Mutating an antibody Fv against a TraR/DksA family transcriptional regulator from Desulfovibrionaceae

Target sequence: MNDADRDRMKRCLAEEMERCRAEIARLETTADPVAVDSAVGRLSRMDTLVNQGVSGQSLSKARRRLLLLDRALRNADYPGFGECVECGNPIPVKRLLLVPETEYCVHCAPE

Starting Fv, numbered sequentially along each chain: VH: QVQLVQSGAEVAKPGTSVKLSCKASGYIFTKFNMQWVKQRPGQGLEWIGTIDLSDGSTGYAQKFQGKATLTADKSSKTVYMHLSSLASEDSAVYYCARDRRLPGSGMAYWGQGTSVTVSS VL: DIVMTQSHLSMSTSLGDPVSITCKASQDVDSDLAWYQQKPGQSPRRLIYSELPRAIGVPDRFTGSGAGTDFTFTISSVQAEDLAVYYCQQDKSDPLTFGGGTKLEIK

Modelled complex:
Amino acid sequence: MNDADRDRMKRCLAEEMERCRAEIARLETTADPVAVDSAVGRLSRMDTLVNQGVSGQSLSKARRRLLLLDRALRNADYPGFGECVECGNPIPVKRLLLVPETEYCVHCAPE
Amino acid sequence: QVQLVQSGAEVAKPGTSVKLSCKASGYIFTKFNMQWVKQRPGQGLEWIGTIDLSDGSTGYAQKFQGKATLTADKSSKTVYMHLSSLASEDSAVYYCARDRRLPGSGMAYWGQGTSVTVSS
Amino acid sequence: DIVMTQSHLSMSTSLGDPVSITCKASQDVDSDLAWYQQKPGQSPRRLIYSELPRAIGVPDRFTGSGAGTDFTFTISSVQAEDLAVYYCQQDKSDPLTFGGGTKLEIK
């Protein structure tokens, strides 16, 4: 990966981490129904229960994504950054810009 | 499919040397590091050293400095470990393991191990 | 050198029960810690890289948690095939170092 693409990826990772932190903060507010009720008026009891269930699953996913993004950013200056964990082929920068936390090329990814 | 195939068991006399091999397949050889790990019978795992297969640079645990020497042949995708001045404490199983060229990934793929027995 | 300590040399548990194995680093290793399983007569197998994604093909029942110096490996429901020695290993700095291992025995 050349220096320009590396710098671009560092900025992308930092921006995605900031967005992910904001998402986590928002989901934590939804997972606390007392805070939601007091801040913005009332939600029905049924709407609150549904939101709590969805928010719990989404919160777990968002926290996991933040850890992956943080690891990618901490490793961004290493020679192995942007290389597929299975085969070693470079992951195209276009794919990294879309999914900056990925460690697989499209050929090795299970999903 | 990533595979690491190690050379066969060795029996050697004290004071001699042995050269172990680890042949890699299923990935781009020069894009990874190869680690070497020692395990004496009934004992835990002990890191020996690493070789960066892009440039051949090596690093060793202090205990193995001068004991182990890592080299590679890119054309055969094979890493070698030379053990010198064999003594009874060198009797162990030796593993090669592939690691990424960045920290914090662990050793995802391991060879089957090579048993070295230094005769008494 | 970073010393990795697993306080229990062995643990006994029953099928279906949860078990947790601990590992302590002598220095902060961030999240750069791996967990390995070694069954009798076999090579080590990486199960967990940090407390993050399981390695490909590793069952859901295996999880890792912790950061810094204190780490936990958990099997949520122990299976018969989980009979093994479990090692932690720090990957932050050379020399790479392993814990002494914890043998899991199934009653």

Nothing here is measured experimentally: all structures and binding effects are computational predictions.

1. The first candidate changes F to Y at position 32 of VH and Y to F at position 49 of VL, and is predicted to diminish binding. In CDR-H1, VH F32 lies against target loop residues V85, C87 and G88. Tyrosine hydrogen-bonds to the G88 backbone but gives up the other contacts, and neighboring VH I28 loses its backbone hydrogen bond to target C87. Framework residue VL 49 also stops resting on target R71. Either loss could outweigh the new bonds.

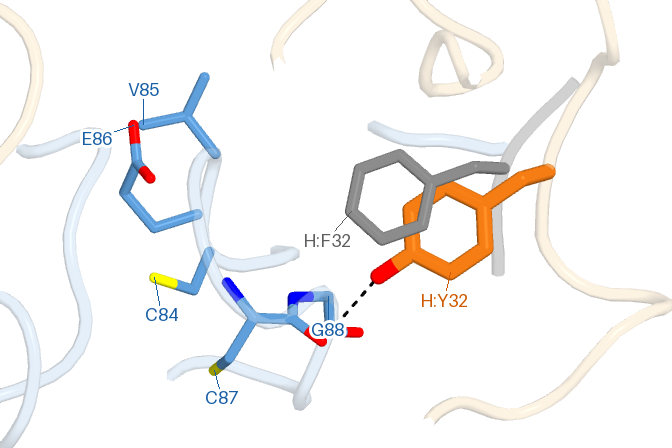
VH F to Y at position 32 beside target C84 to G88, with the old side chain gray, the new one orange and target residues blue. Only one of the repeated predictions is pictured each time, with dashes for its possible hydrogen bonds; the text counts only contacts that most of the models share.

2. With F to W at position 32 and P to Y at position 103, both in VH, the predicted effect is negative. Tryptophan keeps target C87 and G88 but misses V85, suggesting that a larger ring fits this loop less well. In CDR-H3, VH Y103 stays against target Y78 and trades proline's close contact with target N75 for a backbone hydrogen bond.

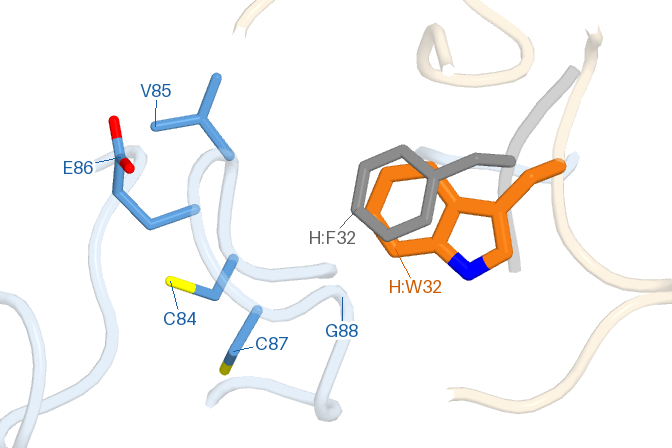
VH F to W at position 32, with target C84 to G88.

3. Changing R to L at position 98 and L to I at position 102 of VH is predicted to diminish binding sharply. In CDR-H3, VH R98 hydrogen-bonds to the backbone of target V85 and E86, which a leucine side chain cannot do. Isoleucine at VH 102 loses target Y78, and CDR-H1 loosens around target C87. The arginine may anchor this region, though it is not tested alone.

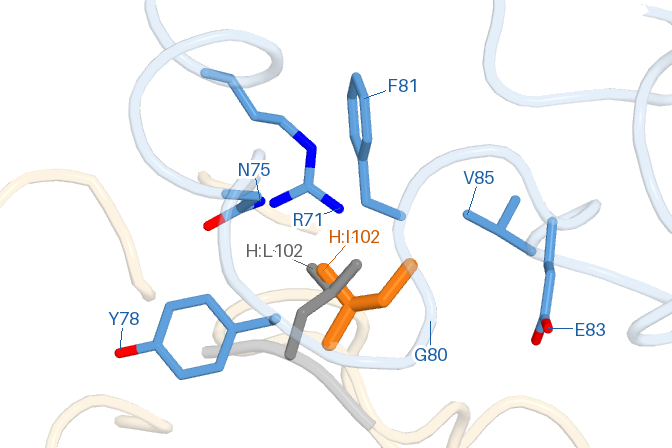
VH L to I at position 102, with target residues including N75, Y78 and G80.

4. Next come F to I at position 32 and G to A at position 104 of VH. The predicted effect is negative. VH A104 gains a backbone hydrogen bond to target R71, but VH I32 makes no lasting contact, and VH R98 loses its bond to target E86. Hydrophobicity alone seems insufficient at VH 32, where the flat ring probably matters.

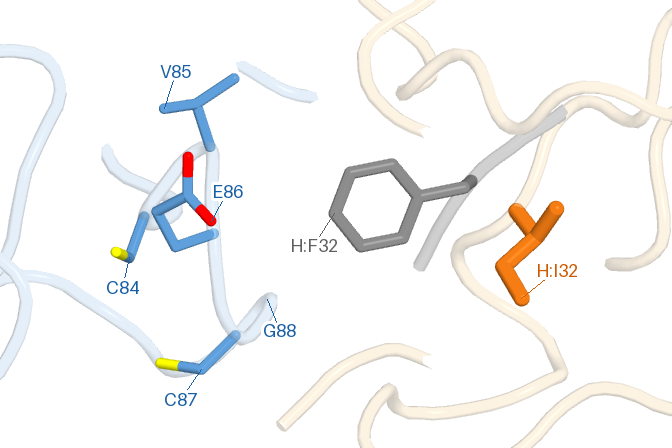
VH F to I at position 32, with target C84 to G88.

5. In VL, S to K at position 31 and S to D at position 50 are together predicted to boost binding. In CDR-L2, VL S50 offers a hydrogen bond to target R71, whereas aspartate forms salt bridges with both R71 and R74. In CDR-L1, VL S31 only grazes target R74, while lysine lies along it and pairs with target D70. Matching the charges along this helix plausibly explains the gain. This candidate becomes the parent.

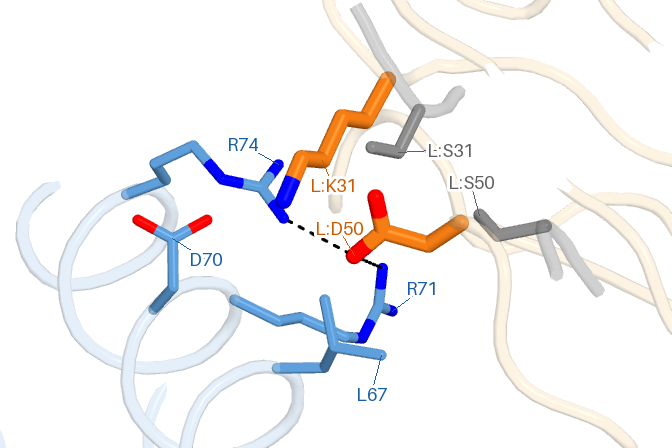
VL S to D at position 50 and S to K at position 31, with target L67, D70, R71 and R74.

6. This candidate changes Y to F at position 27 and G to Y at position 104 of VH, and its predicted effect is negative. Either ring at VH 27 touches target C87. VH Y104, however, loses the backbone hydrogen bond that glycine makes to target R71 in the new parent. The bond from VH S105 to R71 also goes, as does the salt bridge from VL K31 to target D70. The bulky ring may disturb how CDR-H3 meets the helix.

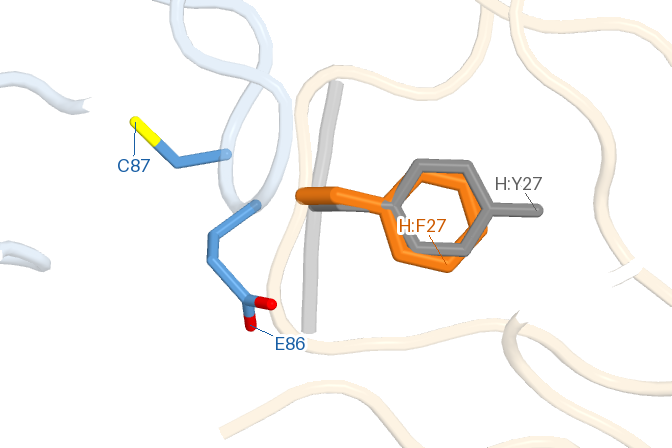
VH Y to F at position 27, with target E86 and C87.

7. Pairing F to T at position 32 of VH with D to N at position 50 of VL has a strongly negative predicted effect. Threonine loses the ring's contacts with the target loop. Asparagine resembles aspartate in shape but is neutral, and it only brushes target R71 and R74. Both regions lose contacts, so the cost cannot be assigned to one.

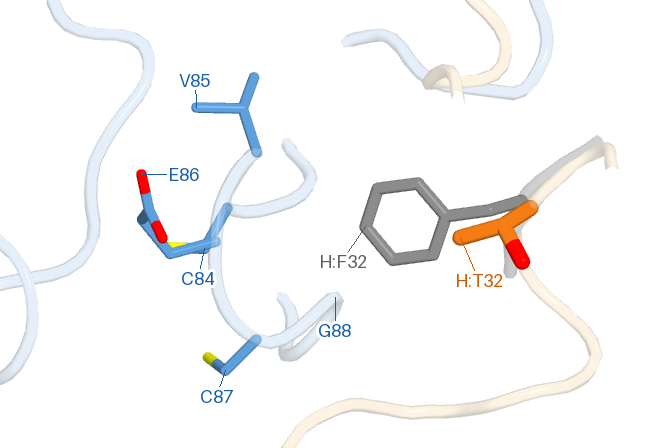
VH F to T at position 32, with target C84 to G88.

8. The mutations L to N at position 102 of VH and L to K at position 52 of VL are predicted to boost binding. VH N102 keeps target Y78 but loses N75 and G80, and VL K52 keeps target L67 but loses L68. VL P53 now touches that L68, and VH V2 reaches target E86. With both mutated residues touching less, the contacts do not readily explain the gain. Both mutations pass into the new parent.

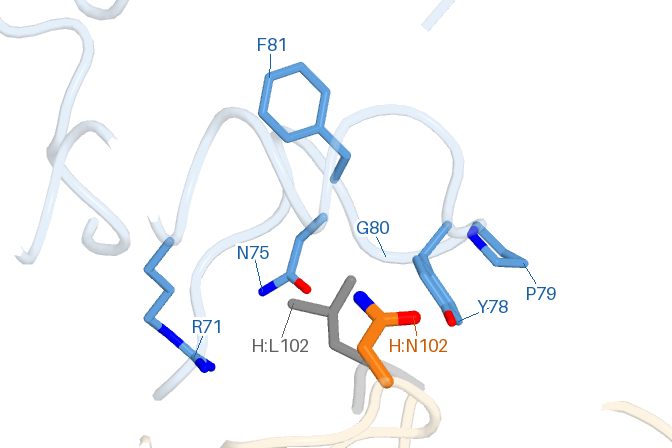
VH L to N at position 102, with target residues including N75, Y78 and G80.

9. For I to E at position 28 of VH with Y to Q at position 49 of VL, the predicted effect is negative. VH E28 keeps the backbone hydrogen bond to target C87 but loses isoleucine's contact with N89. VL Q49 still touches target R71. Elsewhere, VL R54 comes close to the like-charged target R64. Repulsion there, or the loss of nonpolar surface at the mutated sites, may contribute.

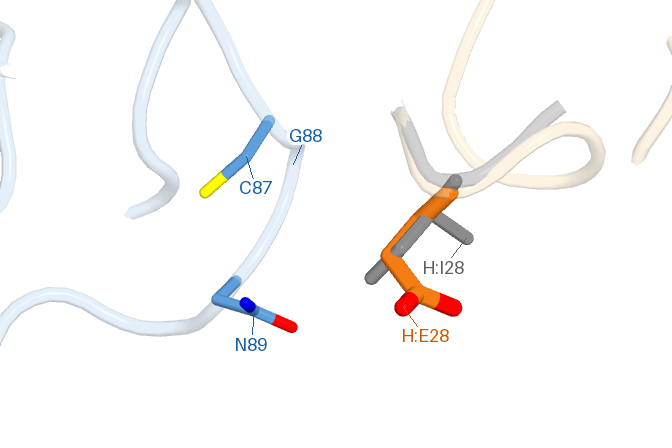
VH I to E at position 28, with target C87, G88 and N89.

10. Changing N to L at position 102 and Y to M at position 109 of VH is predicted to boost binding. The restored leucine again spans target N75, Y78 and G80, while methionine gives up tyrosine's hydrogen bond and close contact with target E86. Leucine's broader coverage is a plausible source of the gain, which hints that VL K52 drove the gain in candidate 8, though neither is isolated. This candidate is now the parent.

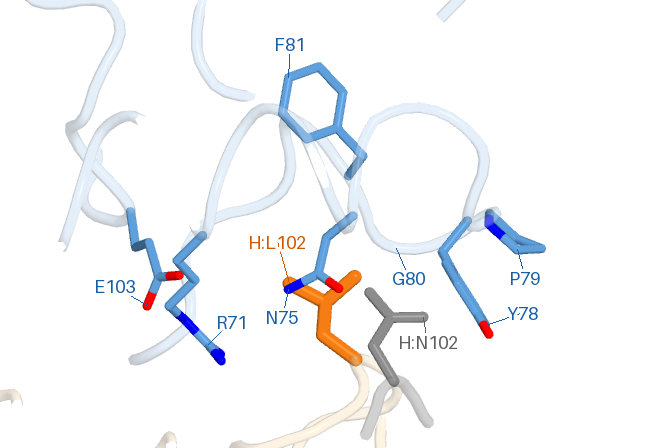
VH N to L at position 102, with target residues including N75, Y78 and G80.

11. In VL, K to D at position 31 and R to S at position 54 have a large negative predicted effect. VL K31 only skims the target in this parent, and aspartate adds a salt bridge to target R74. However, VL S54 loses the backbone hydrogen bond to target R64, and VH P103, G104 and S105 all lose their bonds to target R71. A new charge pair apparently cannot offset this wider disruption.

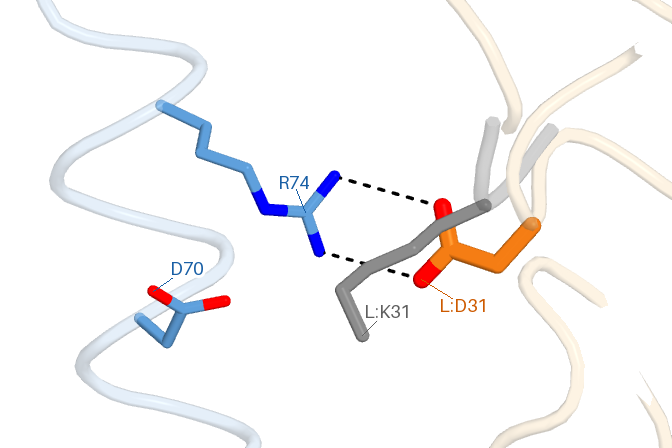
VL K to D at position 31, with target D70 and R74.

12. Combining K to L at position 52 with R to S at position 54 of VL is predicted to diminish binding greatly. Leucine touches target L68 as well as L67, but serine loses its hold on target R64. VL D50 sits less closely against target R71, and VL I56 leaves target Y104. Serine at VL 54 is shared with the previous candidate, which implicates it without isolating it.

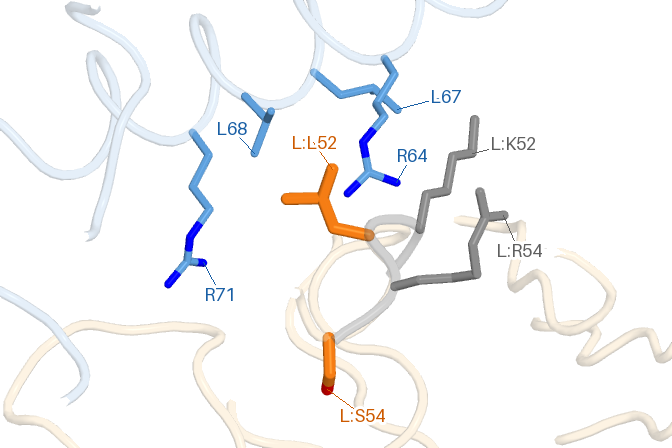
VL K to L at position 52 and R to S at position 54, with target R64, L67, L68 and R71 and the old binder laid onto the new pose.

13. With P to Y at position 103 of VH and D to T at position 50 of VL, the predicted effect is negative. VH Y103 adds contacts with target R74 and N75, although VH G104 loses its bond to target R71. VL T50 hydrogen-bonds to R71 but cannot replace aspartate's salt bridges. VL D30 picks up target R74, apparently without making up the difference.

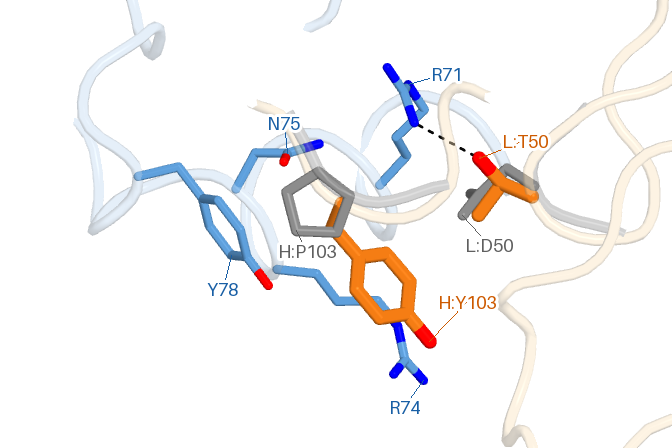
VH P to Y at position 103 and VL D to T at position 50, with target R71, R74, N75 and Y78.

14. The candidate with P to G at position 103 of VH and Y to R at position 49 of VL is predicted to diminish binding severely. Its placement on the target is too uncertain to read contacts from. In the parent, VH P103 touches target Y78 and VL Y49 rests on target R71. Glycine might loosen CDR-H3, and arginine might repel R71, but both ideas are conjecture.

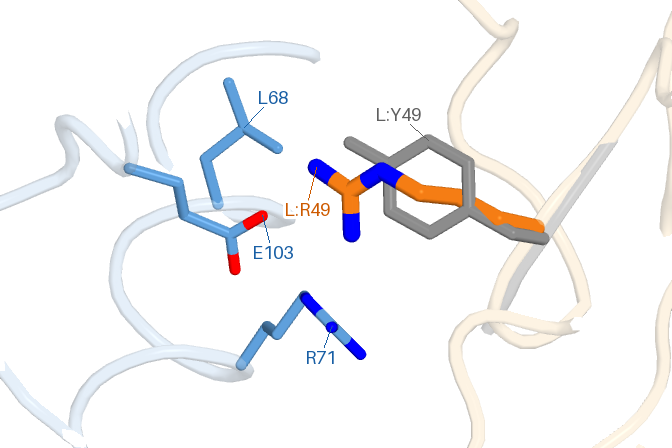
VL Y to R at position 49, laid onto the parent's pose, with target L68, R71 and E103.

15. For Y to W at position 27 of VH and D to L at position 50 of VL, the predicted effect is strongly negative. Tryptophan preserves the contact with target C87. Leucine spreads over target L67, L68 and R71 but forfeits the salt bridges, while VL Y49 leaves R71 and VL R54 loses its bond to target R64. Nonpolar contact seems a poor substitute for charge here.

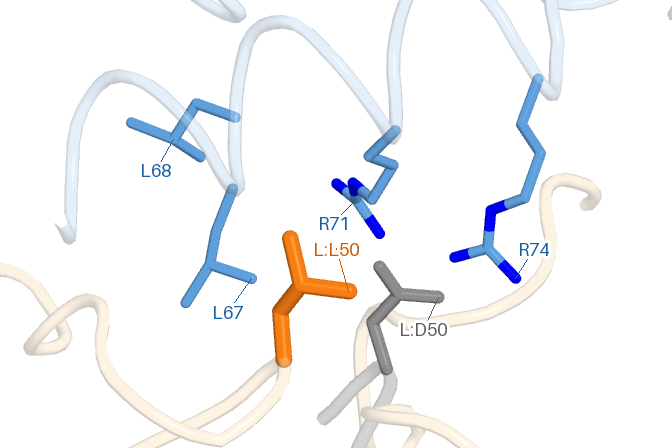
VL D to L at position 50, with target L67, L68, R71 and R74.

16. Changing F to Y at position 32 and P to D at position 103 of VH is predicted to diminish binding markedly. Tyrosine hydrogen-bonds to the backbone of target C84, V85 and G88, but no longer nestles against V85 and C87. Aspartate keeps the backbone bond to target R71 and loses target Y78. Burying polar groups costs their bonds to water, so the added hydrogen bonds may not repay the lost nonpolar contacts.

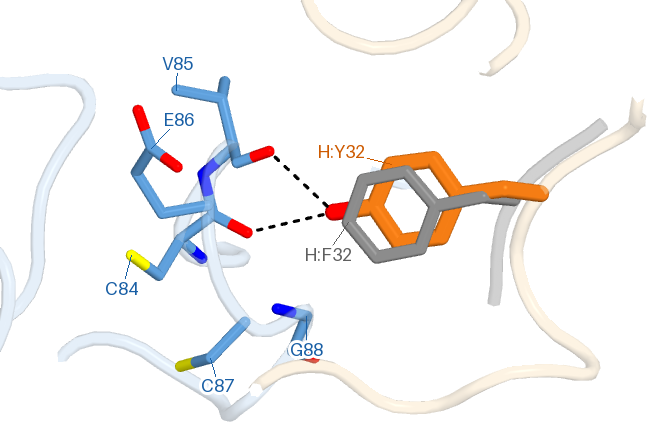
VH F to Y at position 32, with target C84 to G88.

17. With I to L at position 28 and R to Y at position 100 of VH, the predicted effect is roughly neutral. Leucine reproduces isoleucine's contacts. VH Y100 stays against target V85 and exchanges hydrogen bonds to the backbone of target G80 and E83 for one to target Y104, while VH R101 gains a salt bridge to E83. These changes may balance out, and the parent is retained.

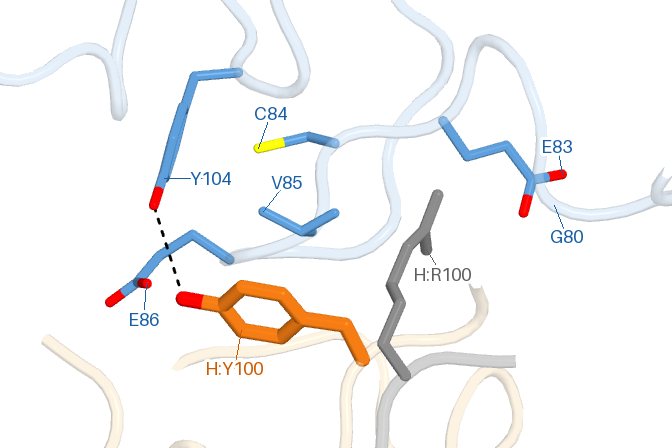
VH R to Y at position 100, with target residues including G80, E83, V85 and Y104.

The best design is candidate 10, which has a confidently modelled interface and is predicted to bind far better than the starting Fv. It carries Y to M at position 109 of VH and, in VL, S to K at position 31, S to D at position 50 and L to K at position 52.

Final sequence: VH: QVQLVQSGAEVAKPGTSVKLSCKASGYIFTKFNMQWVKQRPGQGLEWIGTIDLSDGSTGYAQKFQGKATLTADKSSKTVYMHLSSLASEDSAVYYCARDRRLPGSGMAMWGQGTSVTVSS VL: DIVMTQSHLSMSTSLGDPVSITCKASQDVDKDLAWYQQKPGQSPRRLIYDEKPRAIGVPDRFTGSGAGTDFTFTISSVQAEDLAVYYCQQDKSDPLTFGGGTKLEIK

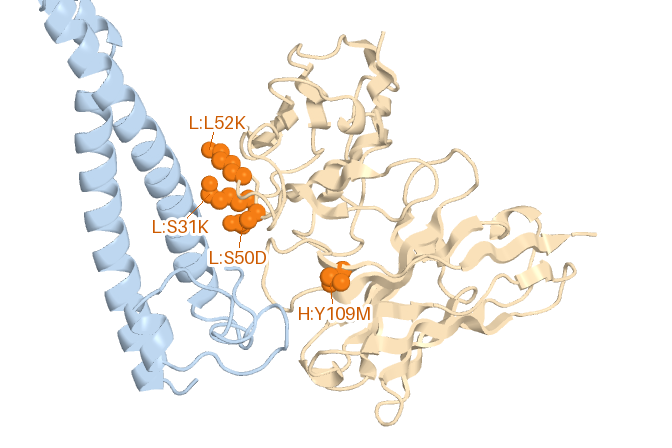
The whole final complex, with the target pale blue, the binder pale orange and side chains that differ from the start as orange spheres.

Because mutations come in pairs, preferences at single positions remain inferences. Along the target helix from R64 to N75, the predictions favor an acidic side chain at VL 50 facing R71 and R74, with tyrosine at VL 49, lysine at VL 52 and arginine at VL 54. On CDR-H3, they favor leucine at VH 102 against target N75, Y78 and G80, followed by proline and glycine, whose backbones bond to target R71.

At the target loop from E83 to N89, the predictions favor phenylalanine at VH 32, arginine at VH 98 to bond with the backbone, and an aliphatic residue at VH 28. VH 27 keeps its contact with any aromatic ring tried, while VH 100 and 109 appear more flexible in what they accept. The predictions argue against neutralizing VL 50, replacing VH F32 or R98, shortening VL R54 to serine, or substituting VH P103 or G104, even when the change brings a new hydrogen bond.